# Substitutions in a minibinder against an acyl-CoA thioesterase

Our target is an acyl-CoA thioesterase from an Actinomycetota bacterium, possibly a single domain of the protein.

Target sequence: MVVVPVYRRFSDLDPLGHVNNVVYHDYLQEARVVQMNDIGSIVNAEFAQIVVKQEIHHIKPLSYSREPIMIEVSLTSLTRATYTLAYRVFDETGELVAEATSQLAVVDPSSGRPIRIPEVIAERLKGPA

Our starting binder, 63 residues long: GYVEFYSKRGRLLFAAPALPEDPMEWFIDFLPSPPPEVEELSNEEFDEAIAAAWDEAMRKLAQ

The target's site combines strand residues V52, K53, Q103 and A105 with two loop stretches, R80 to T82 and G112 to R116. The binder meets it mainly through helices 1 and 3.

Every structure here, and every gain, loss or tie, is a computational estimate rather than a measurement. Each round modifies the working design, the best one so far.

## Round 1: F to I at position 27, D to E at position 47

For binding to the target, this pair is predicted to be very harmful. The binder's F27, in helix 1, lies against target A81, T82, A105 and P114, while its D47, in helix 3, forms a salt bridge with R116. The variant cannot be placed reliably. Losing the ring or lengthening the acid could be responsible.

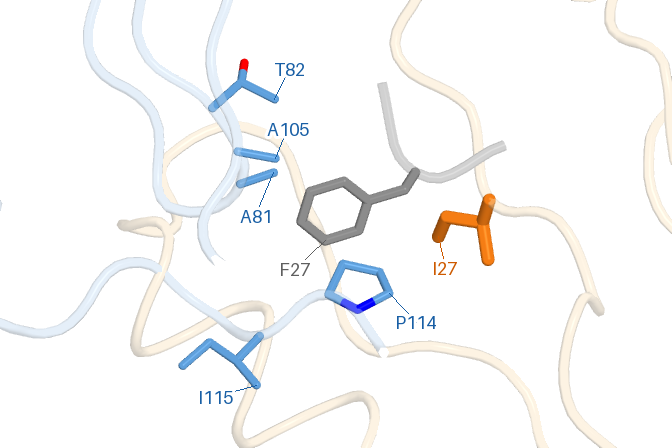
F to I at position 27 near target A81, T82, A105 and P114, overlaid on the earlier pose, with the old side chain gray, the new one orange and target residues blue. Dashes in these pictures mark polar contacts in a single prediction; the text goes by what most predictions agree on, which may be fewer bonds.

## Round 2: W to Y at position 26, I to A at 28, N to D at 43

Relative to the working design, these substitutions weaken the predicted association. On the binder, W26 has no steady target contact, I28 touches target V52, and N43 hydrogen-bonds to R80 and rests against R116. An acid beside two arginines sounds attractive, but the trio yields no trustworthy pose, and we cannot separate its effects.

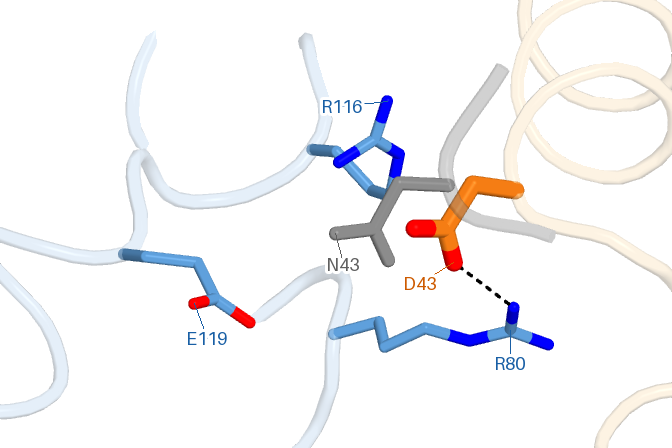
N to D at position 43, with target R80, R116 and E119.

## Round 3: N to W at position 43, D to Y at 47

This variant, modelled with the target, is seemingly a much weaker binder. Two small polar residues of helix 3 become bulky aromatics, and the pose turns uncertain. Giving up the hydrogen bond to target R80 and the salt bridge to R116 is a plausible cause.

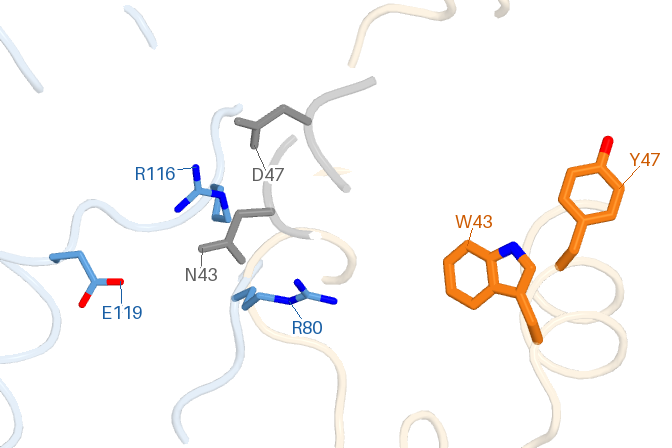
N to W at position 43 and D to Y at 47, overlaid on the earlier pose near target R80, R116 and E119.

## Round 4: P to I at position 32, F to Y at 46

With this pair, the binder is expected to hold the target more tightly. In helix 1, P32 only grazes target T79 and A81, whereas I32 reaches Q103. In helix 3, Y46 keeps the contacts of F46 with R80 and R116 but loses A81, and binder I50 loses P114. We carry both substitutions forward, though this round cannot apportion the credit.

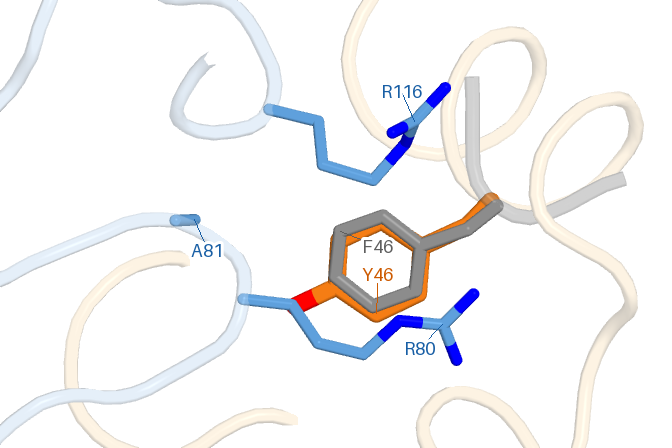
F to Y at position 46, with target R80, A81 and R116.

## Round 5: V to L at position 38, L to Y at 41, Y to K at 46

Computed for this trio: far weaker binding. Beforehand, binder V38 brushes target R80, the backbone of L41 hydrogen-bonds to it, and Y46 lies against R80 and R116. Afterwards, no dependable pose emerges. Lysine at 46 may be repelled by those arginines, though it is not tested alone.

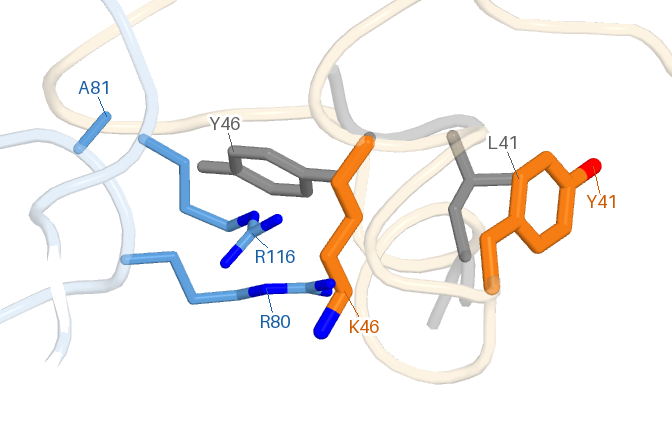
Y to K at position 46 and L to Y at 41, overlaid on the earlier pose near target R80, A81 and R116.

## Round 6: L to N at position 31

The predicted effect of this substitution on binding is severely harmful. Binder L31, in helix 1, touches target P114. N31 instead meets A81 and T82, with a backbone hydrogen bond to T82, and the pose shifts. Binder V38 gains a backbone hydrogen bond to R80, and D55 a salt bridge to R113. These polar gains apparently cannot make up for removing a hydrophobic side chain here.

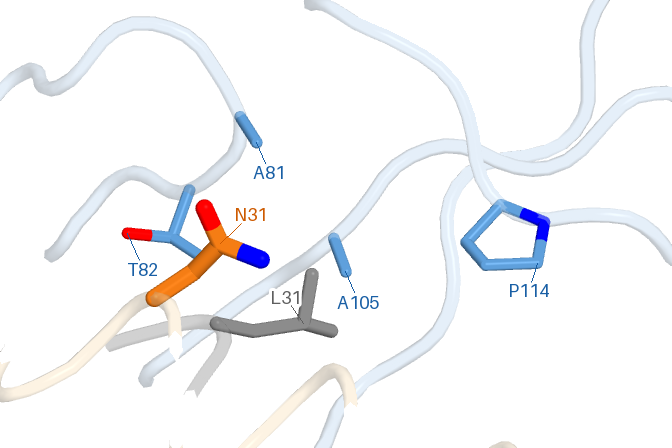
L to N at position 31, with target A81, T82, A105 and P114.

## Round 7: I to Q at position 28, I to V at 32, L to V at 41

Compared with the working design, this set loosens the modelled association. Yet the partners stay the same: Q28 touches target V52, V32 touches Q103, and the backbone of V41 bonds to R80. The contacts do not explain the loss.

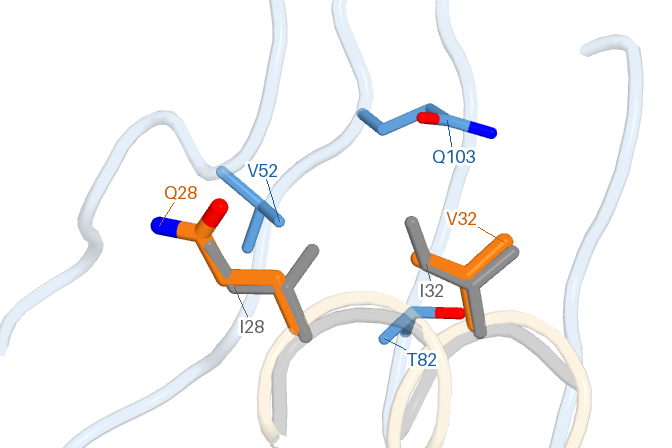
I to V at position 32 and I to Q at 28, with target V52, T82 and Q103.

## Round 8: I to E at position 32, E to D at 39, L to R at 41

In the model, this variant looks like a far weaker binder, with no credible placement. Binder I32 originally meets target Q103, while E39, in helix 2, and L41, in the following loop, bond to R80 through their backbones. New charges at 32 or 41 might disturb this arrangement, but the cause is unresolved.

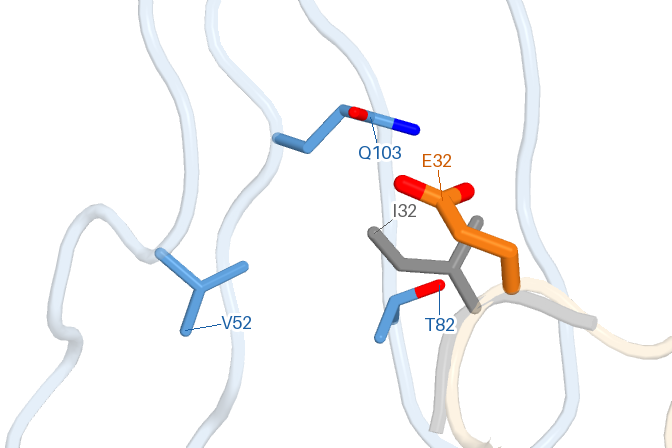
I to E at position 32, overlaid on the earlier pose near target V52, T82 and Q103.

## Round 9: I to Y at position 50

With tyrosine here, the binder is predicted to bind much more loosely. Binder I50, in helix 3, touches target I115 and R116; Y50 keeps both and adds P114. Binder V38 gains a backbone hydrogen bond to R80 and D55 a salt bridge to R113, but L31 loses P114. Perhaps the larger ring crowds its neighbours, so added contacts need not mean a better fit.

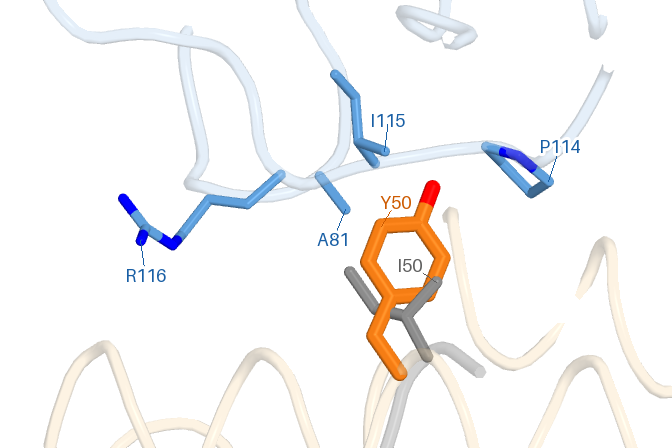
I to Y at position 50, with target A81, P114, I115 and R116.

## Round 10: Y to F at position 46

Computed for this reversal: tighter binding. Binder F46 retains target R80 and R116 and recovers A81, while I50 regains P114. The tyrosine hydroxyl probably fits poorly beside the small, nonpolar A81. We keep F46, leaving P to I at position 32 as the only difference from the start, so that substitution earns the credit for round 4.

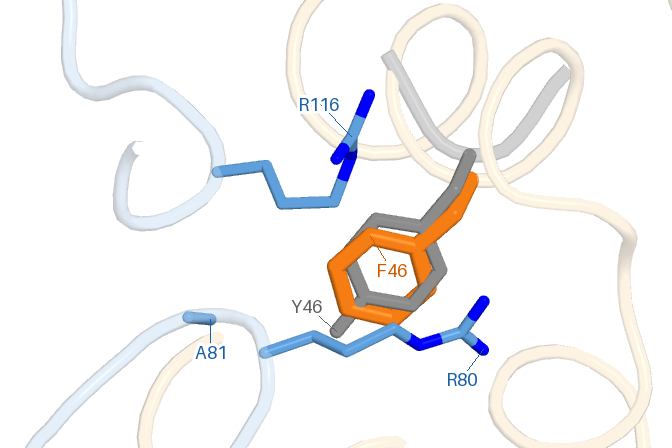
Y to F at position 46, with target R80, A81 and R116.

## Round 11: N to H at position 43, F to E at 46, I to T at 50

For binding, this combination is computed to be highly damaging. In helix 3, N43 bonds to target R80, F46 covers R80, A81 and R116, and I50 meets P114 and R116. The variant has no reliable pose. Stripping away hydrophobic surface may cost more than an acid near the arginines can repay.

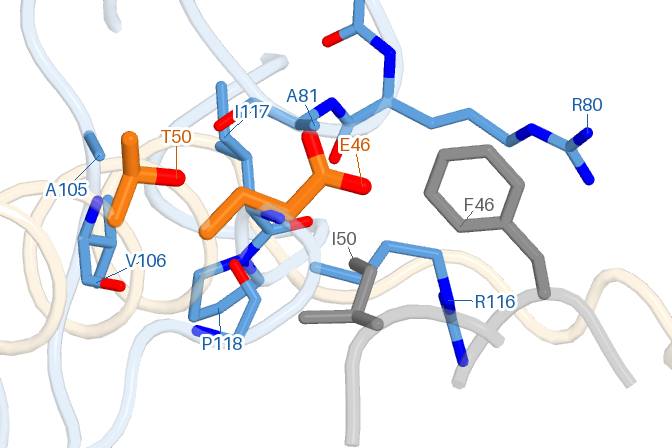
F to E at position 46 and I to T at 50, overlaid on the earlier pose near target R80, A81, I115 and R116.

## Round 12: A to R at position 15, L to M at 31, A to Q at 51

Relative to the working design, these substitutions strengthen the predicted association. Binder position 15, in strand 2, has no steady target contact before or after. M31 stays hydrophobic but touches target A81, where L31 touches P114. In helix 3, A51 offers only a backbone hydrogen bond to R113, whereas Q51 bonds to R113 and to the backbone of P114. The amide looks useful, but no substitution is isolated, and all three go forward.

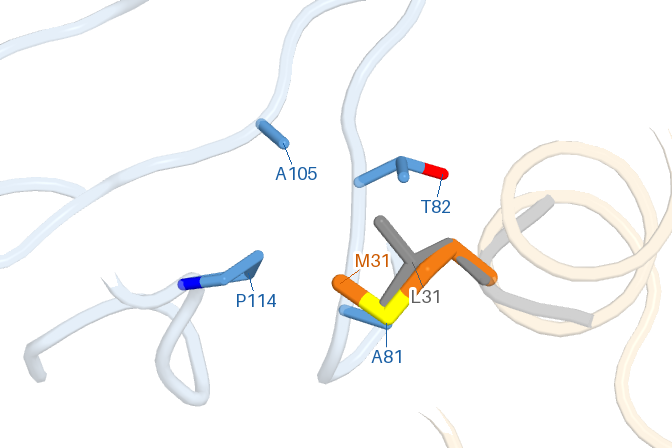
L to M at position 31, with target A81, T82, A105 and P114.

## Round 13: M to D at position 31, L to E at 41

Modelled with the target, this variant appears to be a much weaker binder. Binder M31 rests against target A81, and the backbone of L41 bonds to R80; with both acids, the placement is doubtful. This fits round 6's hint that position 31 prefers a hydrophobe, although E41 may contribute.

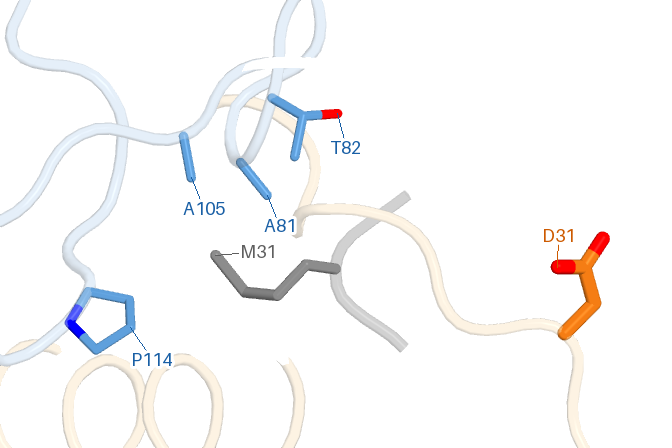
M to D at position 31, overlaid on the earlier pose near target A81, T82, A105 and P114.

## Round 14: N to K at position 43

With lysine here, the binder is expected to hold the target far more loosely. Binder N43 hydrogen-bonds to target R80 and leans on R116, while K43 gives no convincing pose. Charge repulsion is plausible, but variants carrying D, W or H here also lose, alongside other substitutions. The small neutral amide itself may be what fits.

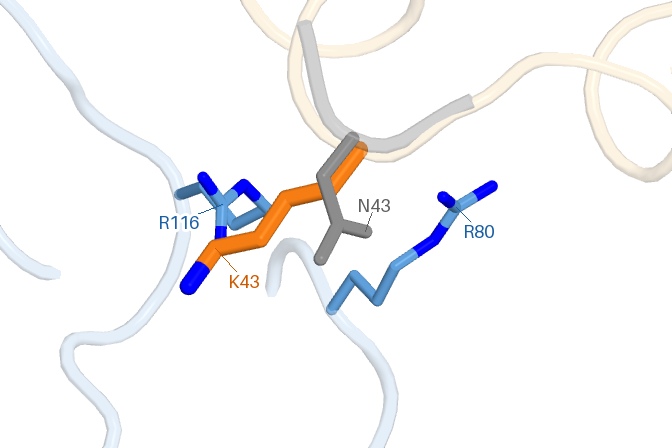
N to K at position 43, overlaid on the earlier pose near target R80 and R116.

## Round 15: I to P at position 32

Computed for restoring proline: much weaker binding. Binder I32 now reaches target K53 and Q103, whereas P32 touches A81, and the pose shifts. Binder M24 gains V52 and P114, and I50 gains I115. However, M31 loses A81, E39 its backbone bond to R80, and Q51 its bond to the P114 backbone. Isoleucine seems to steady the binder by reaching the target's strands.

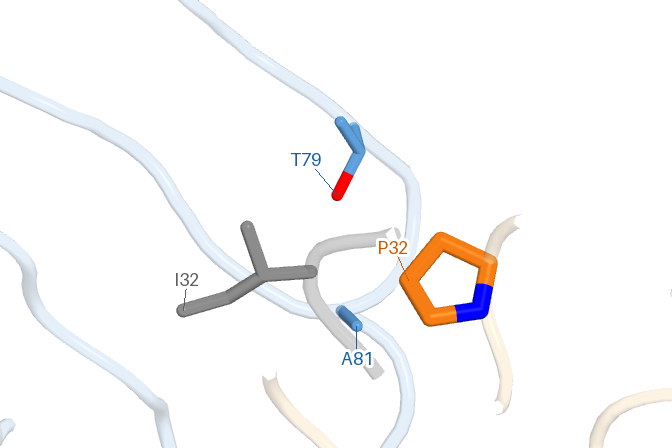
I to P at position 32 near target T79 and A81, with the old binder overlaid on the new pose.

## Round 16: I to V at position 28

For binding, this substitution is predicted to be essentially inconsequential. Binder V28, like I28, touches target V52, so a slightly smaller branched hydrophobe appears sufficient. The working design keeps I28.

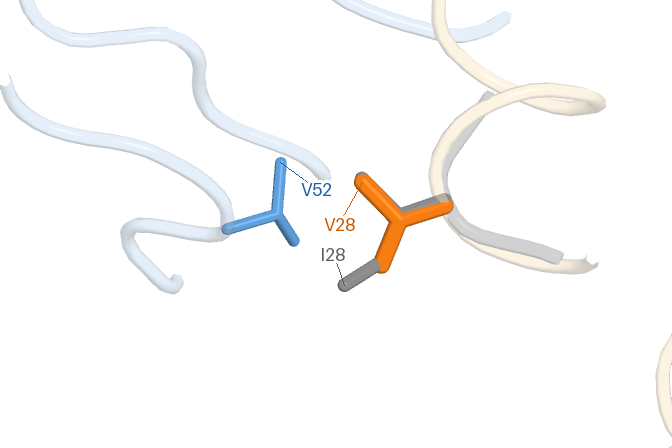
I to V at position 28, with target V52.

## The resulting design

The best design comes from round 12. It carries A to R at position 15, L to M at 31, P to I at 32 and A to Q at 51. Its predicted binding is far better than the start's, and its interface is modelled with confidence.

Final sequence: GYVEFYSKRGRLLFRAPALPEDPMEWFIDFMISPPPEVEELSNEEFDEAIQAAWDEAMRKLAQ

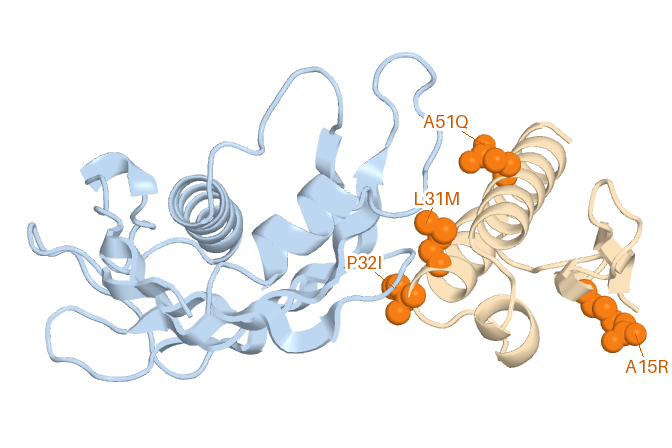
The whole final complex, with the target pale blue, the binder pale orange and side chains that differ from the start as orange spheres.

## What this target wants

On the binder's helix 1, the predictions favor hydrophobic side chains: F27 against target P114, isoleucine or valine at 28 against V52, methionine or leucine at 31 near A81 and P114, and isoleucine at 32 reaching K53 and Q103.

On helix 3, they favor phenylalanine at 46 and isoleucine at 50, with W54 lying against target R113 and P114. Polar partners meet the target's arginines: N43 for R80, D47 for R116, and Q51 and D55 for R113. The binder's backbone at 39 and 41 also holds R80. Support is firmest at 31, 32, 43, 46 and 50, where substitutions are tested singly; W54 and D55 are never varied.

The predictions argue against asparagine at 31, proline at 32, lysine at 43 and tyrosine at 46 or 50. Less certainly, they discourage trading interface hydrophobes for charges, even acids near this arginine-rich site.